# Designing a minibinder for cytokinin riboside 5'-monophosphate phosphoribohydrolase

The target, from Acetobacteraceae: MKIKNCTVFCGSRDGFDPIFSQTAIELGKALAQADITLIFGGGATGLMGKVANGALQAGGQVEGYITDFLEEREHRHGGLTKLEVLSDMPARKERLFTLGDAYIILPGGFGTFDEFTEVLVNRQLALHNKPIIILNIAHWADALLQLLNVTIEQGFAETESHNFYQVVEDVPSAIKALSGSL

The starting binder: SEEFLEKFIEYLEEFYGEDSEVYKIYSKMAEELKKIDEEDYTEQQKGAYEMIKAELAELEEALEALAAQ

Predicted structure:
Amino acid sequence: MKIKNCTVFCGSRDGFDPIFSQTAIELGKALAQADITLIFGGGATGLMGKVANGALQAGGQVEGYITDFLEEREHRHGGLTKLEVLSDMPARKERLFTLGDAYIILPGGFGTFDEFTEVLVNRQLALHNKPIIILNIAHWADALLQLLNVTIEQGFAETESHNFYQVVEDVPSAIKALSGSL
Amino acid sequence: SEEFLEKFIEYLEEFYGEDSEVYKIYSKMAEELKKIDEEDYTEQQKGAYEMIKAELAELEEALEALAAQ
């Protein structure tokens, strides 16, 4: 089945390496060029805003899902194809998890980790079988990946858990993983 | 207003380089806002200006972090 919607989880900040924002723009453009709708947290700042602006620049469809209490911190994006304002974080997460046919993880803060681990747990519990792709540009995720490997190697998760996610190193590989994983 | 937007463009160039896609997209947003008196902004333009304020503060942090290395 072709991926129609991709949810991207990433930081509401840019980070201190220019490659993070540059990659976020590139990913947004690549999703649009692949005719894949971007589903994201609806904020205008940080990598979140950059992935949205990259997709919009390339003529893509972009749907944002934000809570009203995060607007000061993330600033509501004003140019989206669709924006829904939700009353709480559980409702926002439900939209982000449900509407995506796949998930791509870019660099981010604790909210990104929260989102990644929740979709990983949901995959472990067989609540979905959607691709989970970690885009490990600049090796941002190496420490996380080491922790996941130890968790599995020490038996806190089954050996098959390595199959729940994919790690890629660049945007073309991320797009290929979306197209080839179905 | 105009001075603020010019500072944003300068810091975008310093951190990302003028050939980067980030610079091209975000400097264009700032240049369009510079053509408009702040009192005449639409709601969408007000939102873009607030986003630029947050982004400039983060650029200042990033440039300071690089200078401290």
């Amino acid at each position: 089945m072709k991926i129609k919607n991709c949810t991207v989880f990433c930081g509401s900040r840019d980070g201190f390496d220019p490659i993070f924002s540059q990659t976020a723009i590139e990913l947004g453009k690549a999703l649009a060029q692949a005719d894949i709708t971007l589903i994201f947290g609806g904020g205008a700042t940080g990598l979140m805003g950059k992935v949205a602006n990259g997709a919009l620049q390339a003529g893509g469809q972009v749907e944002g899902y934000i809570t009203d209490f995060l607007e000061e911190r993330e600033h509501r994006h004003g140019g989206l194809t669709k924006l829904e304002v939700l009353s709480d974080m559980p409702a926002r997460k439900e939209r982000l998890f449900t509407l995506g046919d796949a998930y791509i993880i870019l660099p981010g803060g604790f909210g990104t980790f929260d989102e990644f681990t929740e979709v990983l747990v949901n995959r472990q519990l067989a609540l979905h079988n959607k691709p989970i792709i970690i885009l490990n540009i600049a090796h941002w995720a190496d420490a996380l990946l080491q922790l996941l490997n130890v968790t599995i190697e020490q038996g806190f998760a089954e050996t098959e858990s390595h199959n729940f996610y994919q790690v890629v190193e660049d945007v073309p590989s991320a797009i290929k993983a979306l197209s080839g994983s179905l | 207003s105009e001075e603020f937007l010019e500072k944003f463009i300068e810091y975008l160039e310093e951190f990302y380089g003028e050939d980067s896609e980030v610079y091209k997209i975000y400097s264009k947003m700032a240049e369009e806002l510079k053509k408009i008196d702040e009192e005449d902004y639409t709601e969408q333009q007000k939102g873009a200006y607030e986003m630029i304020k947050a982004e400039l503060a983060e650029l200042e942090e990033a440039l300071e972090a690089l200078a401290a290395q």

All structures and binding changes here are computed predictions, not measurements.

## V to L at position 22, Q to T at 44, E to Y at 58

Do these mutations reduce the binder's affinity for the target? Yes, predicted affinity falls sharply, so the starting design remains the current lead.

In the binder's second helix, L22 keeps valine's contacts with target S21, Q22 and K50 and adds I25. In the third helix, T44 and Y58 lose the hydrogen bonds their predecessors made to the backbone at target G78 and D14, respectively. Those losses may explain the drop, but this trial cannot single out one mutation.

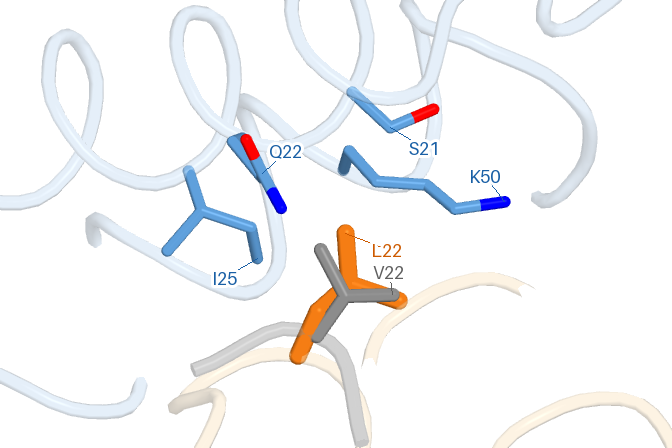
V to L at position 22, with the old side chain gray, the new one orange, and target S21, Q22, I25 and K50 blue. Only one of the repeated predictions is pictured each time, with dashes for its possible hydrogen bonds; the text counts only contacts that most of the models share.

## A to Y at position 62

With a budget only for variants that improve binding, does this mutation qualify? It doesn't; predicted binding goes down.

Tyrosine, like alanine, rests against target F16, but binder E61 and A65 lose their contacts with that ring, and binder F15 loses target D17. The larger side chain probably crowds out its neighbors.

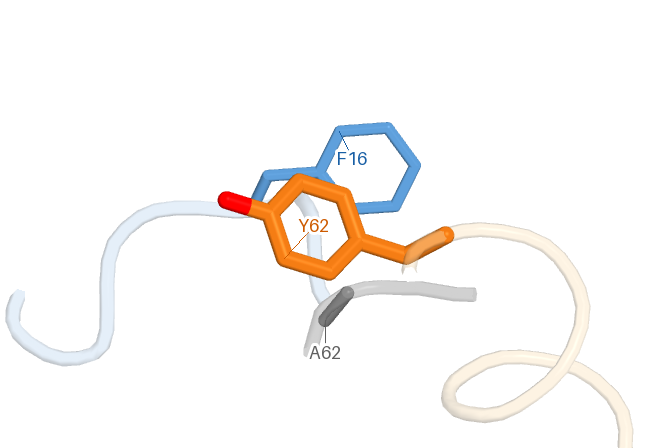
A to Y at position 62, beside target F16.

## F to Y at position 15, E to L at 55, L to I at 66

Are these mutations good or bad for binding? Very bad, the model predicts, and it cannot place the variant reliably.

In the current lead, first-helix F15 lies against target F16, D17 and P18. E55 forms a salt bridge with target K50 and a hydrogen bond to the backbone of G46, while L66 only grazes target F16. Leucine can make neither of E55's polar bonds, though the other mutations may share the blame.

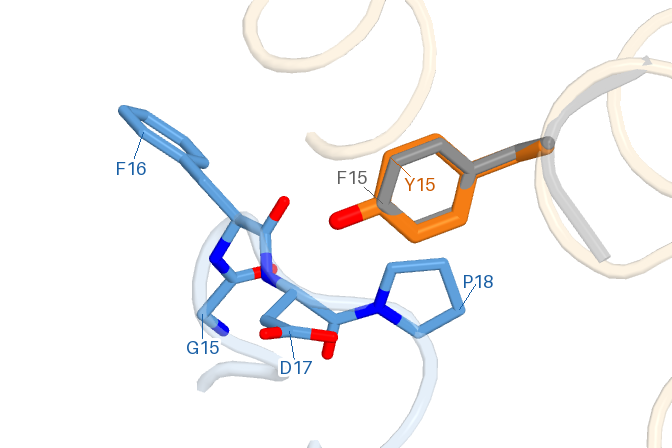
F to Y at position 15, overlaid on the earlier design's pose, with target F16, D17 and P18.

## Y to V at position 26

Does this mutation reduce affinity? Yes, the predicted loss is large, and the binding pose becomes uncertain.

Binder Y26 leans on target K50 and hydrogen-bonds to N53 from the second helix. Valine is much shorter and has no hydroxyl, so it probably fills neither role.

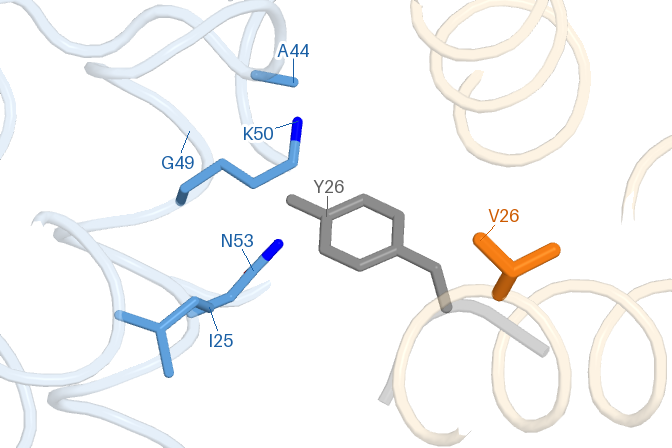
Y to V at position 26, overlaid on the earlier pose, with target K50 and N53.

## E to D at position 21

If only improvements are worth keeping, does this mutation qualify? It doesn't; predicted binding plunges, and no dependable pose emerges.

Binder E21, in the second helix, forms a salt bridge with target K29. Aspartate keeps the charge but is one carbon shorter, which suggests that reach matters.

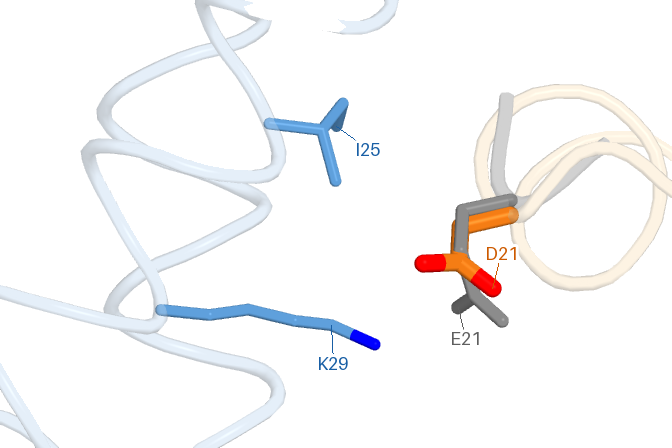
E to D at position 21, overlaid on the earlier pose, with target I25 and K29.

## E to G at position 21

Is this mutation good or bad for binding? Very bad in the prediction, which leaves the binder's placement unresolved.

Glycine has no side chain to offer target K29, and its flexibility may also loosen the helix.

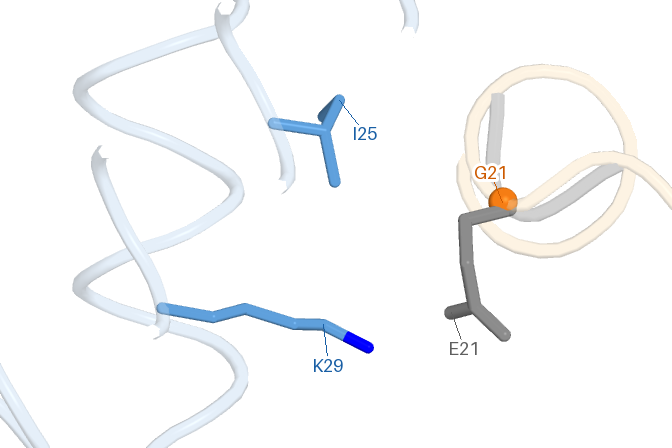
E to G at position 21, overlaid on the earlier pose, near target I25 and K29.

## E to R at position 55

Does this mutation reduce affinity? Yes, predicted affinity drops steeply, with no trustworthy pose.

Binder E55 sits near the negative target D14, so a positive charge might seem attractive. But arginine would face the equally positive target K50, and giving up that salt bridge and the G46 hydrogen bond probably outweighs any gain.

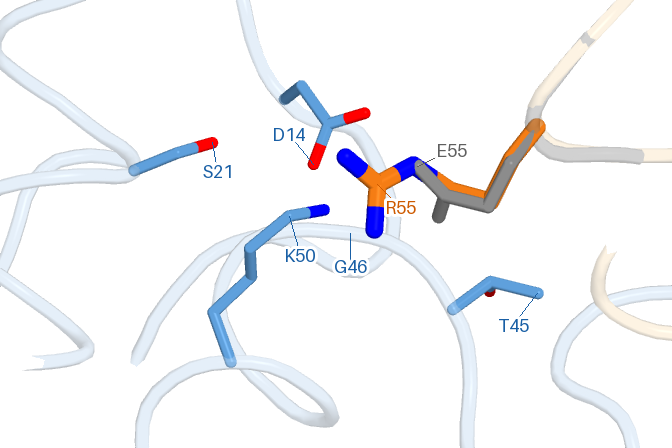
E to R at position 55, overlaid on the earlier pose, with target D14, G46 and K50.

## F to W at position 15

Does this mutation earn a place in a budget reserved for improvements? It doesn't; modelled binding goes far down, and the pose is in doubt.

Tryptophan is still aromatic, but its double ring may not fit where binder F15 meets target F16, D17 and P18.

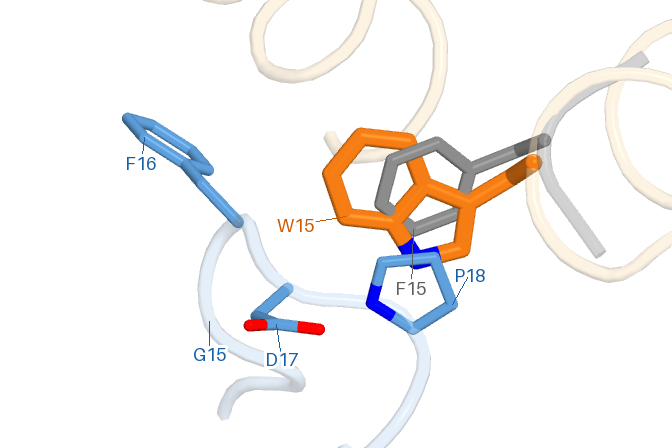
F to W at position 15, overlaid on the earlier pose, with target F16, D17 and P18.

## E to H at position 21

Is this mutation good or bad for binding? Very bad, by prediction, and the model settles on no clear arrangement.

Histidine is polar but normally has no negative charge, so it cannot be expected to replace the salt bridge with target K29.

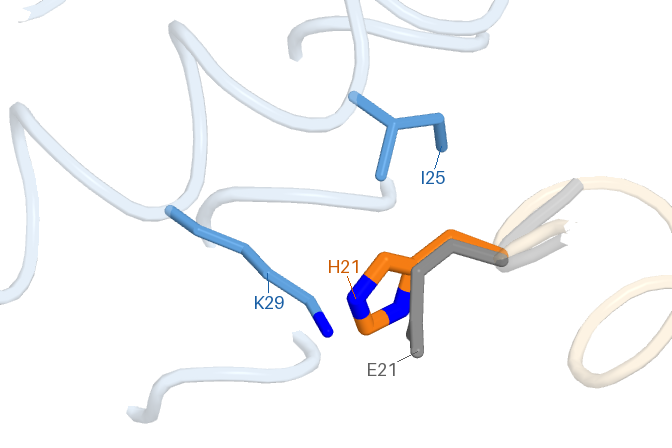
E to H at position 21, overlaid on the earlier pose, with target I25 and K29.

## E to K at position 21

Does this mutation reduce affinity? Yes, computed affinity falls heavily, and the binder's position is uncertain.

Lysine has length but the opposite charge, likely turning attraction to target K29 into repulsion.

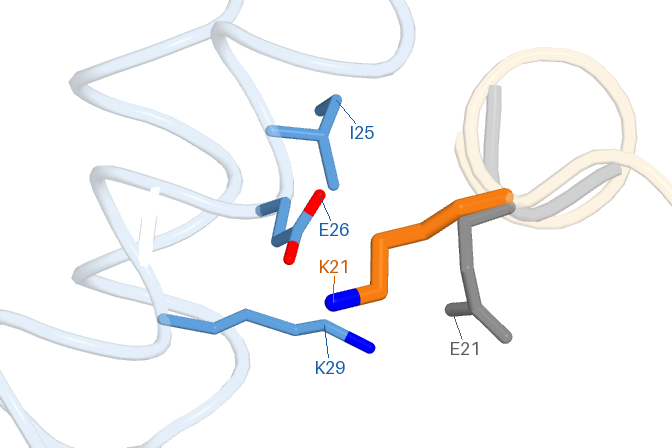
E to K at position 21, overlaid on the earlier pose, with target I25, E26 and K29.

## E to A at position 21

When only stronger binding counts, does this mutation qualify? It doesn't; predicted binding is much weaker, with no reliable pose.

Alanine suits helices and brings neither bulk nor repulsion. That points to the missing salt bridge with target K29 as the likely problem common to the substitutions here.

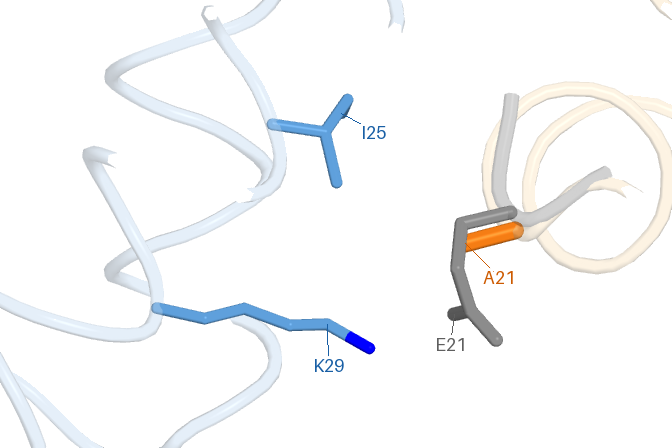
E to A at position 21, overlaid on the earlier pose, with target I25 and K29.

## F to L at position 15, E to S at 55, E to A at 61

Are these mutations good or bad for binding? They are predicted to be very bad, and the model cannot position the variant with confidence.

Leucine removes the binder's ring beside target F16 and P18. Serine and alanine remove the charges that pair E55 with target K50 and E61 with target R13. Their separate costs cannot be untangled here.

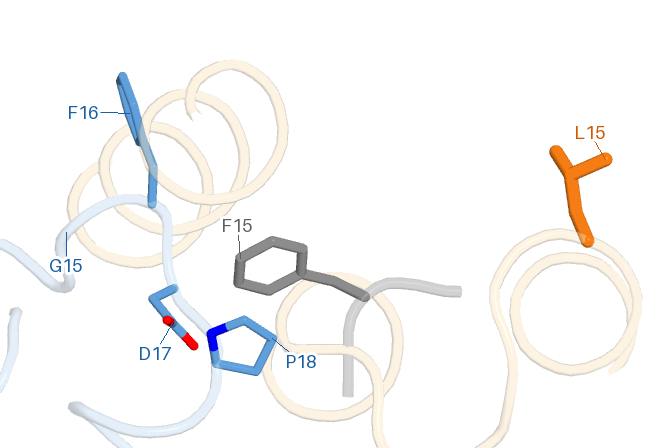
F to L at position 15, overlaid on the earlier pose, with target F16, D17 and P18.

## M to F at position 29, E to Q at 58, A to H at 65

Do these mutations reduce affinity? No, they raise predicted affinity, and this variant becomes the current lead.

Binder M29 only brushed target N53, whereas F29 settles against it. Q58 keeps the contact with target R13 and the hydrogen bond to D14's backbone, without placing a negative charge beside that aspartate. H65, like alanine before it, touches target F16. Closer packing and reduced repulsion are both plausible reasons, but no mutation can be credited alone.

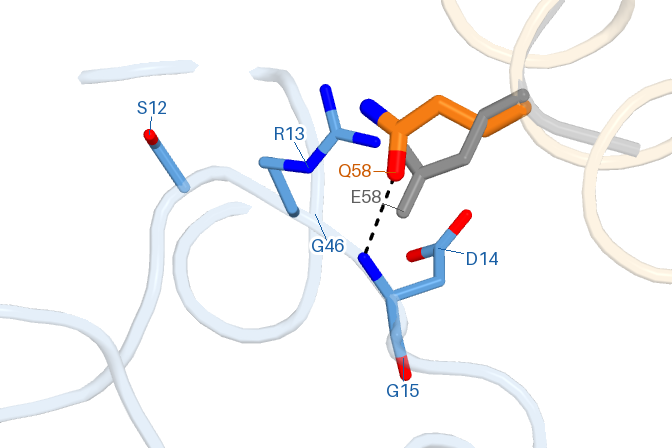
E to Q at position 58, with target R13 and D14.

## F to E at position 15

On a budget for improvements only, does this mutation qualify? It doesn't; predicted binding falls far below the current lead's, and the pose is unreliable.

Glutamate replaces the ring that meets target F16 and P18 and would bring a negative charge near target D17. Together with the tryptophan result, this suggests the site needs both a nonpolar surface and a particular shape.

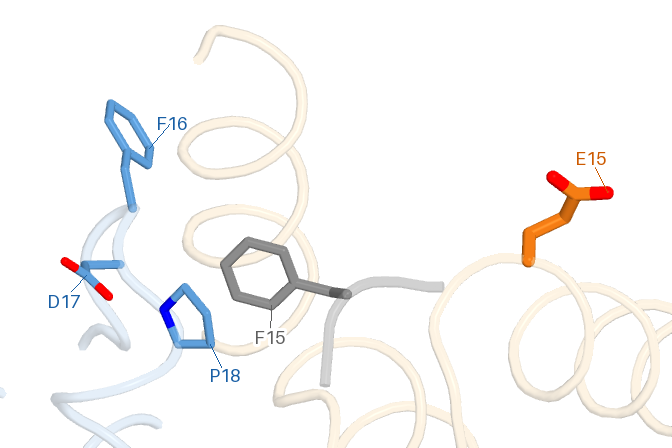
F to E at position 15, overlaid on the earlier pose, with target F16, D17 and P18.

## E to T at position 61

Is this mutation good or bad for binding? Neither; predicted binding is about the same, and the current lead keeps E61.

Threonine loses the salt bridge to target R13 but still touches F16. This bridge appears dispensable, a reminder that charge pairs differ in value.

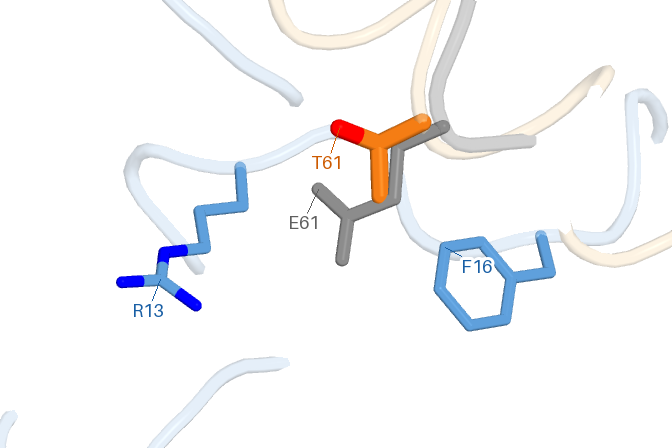
E to T at position 61, with target R13 and F16.

## L to R at position 66

Does this mutation reduce affinity? No, predicted affinity rises, and R66 joins F29, Q58 and H65 in the current lead.

Near the end of the binder's third helix, leucine skimmed target F16, and arginine only skims P18. These faint contacts do not explain the gain.

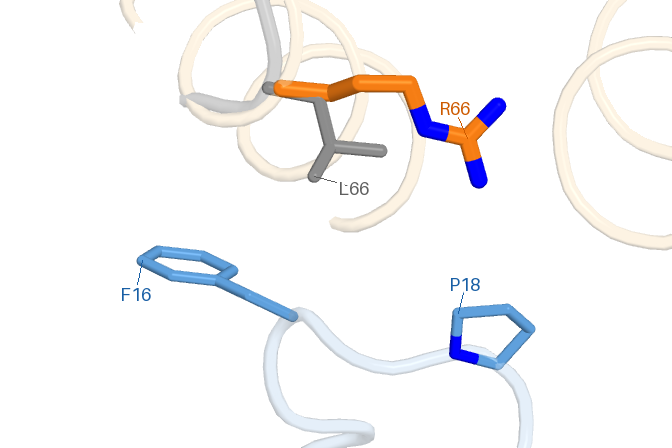
L to R at position 66, with target F16 and P18.

## E to G at position 21, on the current lead

With only improvements in the budget, does this mutation qualify in its new setting? It doesn't; predicted binding again drops steeply.

G21 makes no lasting contact with the target. Binder Y16 gains a backbone hydrogen bond with target Q22, but this apparently cannot make up for losing the bridge to target K29.

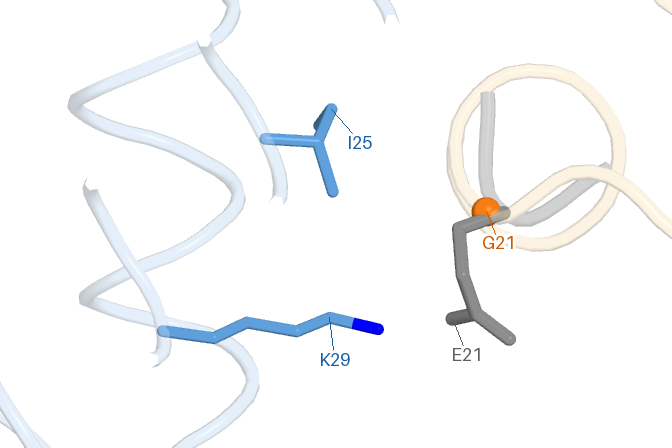
E to G at position 21, with target I25 and K29.

## E to H at position 55

Is this mutation good or bad for binding? Bad; predicted binding weakens, and the current lead keeps E55.

Histidine hydrogen-bonds to target D14 and K50, but the K50 salt bridge and the bond to G46's backbone are gone. As with arginine, glutamate's interactions seem worth more than relief from repulsion by D14.

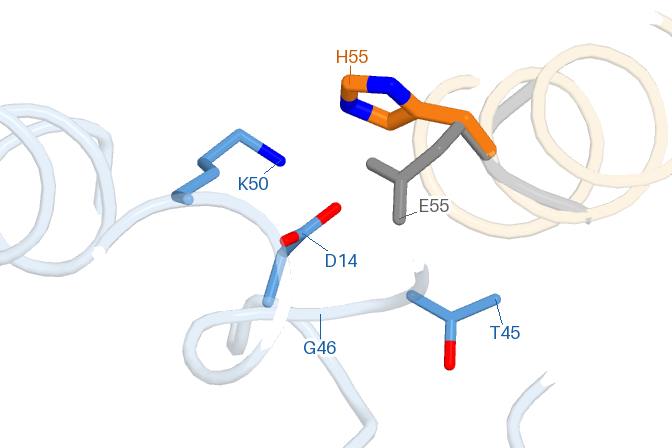
E to H at position 55, with target D14, G46 and K50.

## What this target wants from a binder

The best design carries M to F at position 29, E to Q at 58, A to H at 65 and L to R at 66. It is predicted to bind far better than the start, with a confidently modelled interface.

Its sequence: SEEFLEKFIEYLEEFYGEDSEVYKIYSKFAEELKKIDEEDYTEQQKGAYEMIKAELAQLEEALEHRAAQ

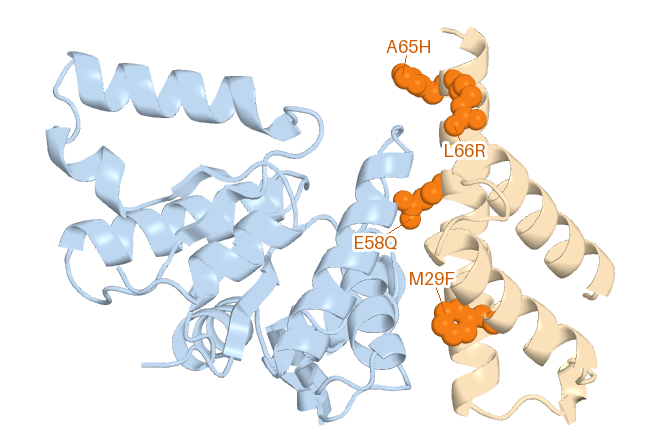
The final complex, with the target pale blue, the binder pale orange, and side chains that differ from the start as orange spheres.

The predictions favor keeping four binder residues: F15 against target F16, D17 and P18; E21 reaching target K29; Y26 against target K50 and N53; and E55 engaging target K50 and the G46 backbone. Binder Y16, V22, I25, Q44 and M51 also contact the target, but none is tested alone.

The model prefers small alanine to tyrosine at binder position 62 and arginine to leucine at 66, while 61 accepts glutamate or threonine. It favors F29 beside target N53, neutral Q58 beside target D14 and H65 beside target F16, though only as a set.

The predictions argue against shortening, neutralizing or reversing the charge of binder E21, trading away E55's charge, swapping F15 for a larger or charged residue, shrinking Y26, or crowding target F16 from position 62.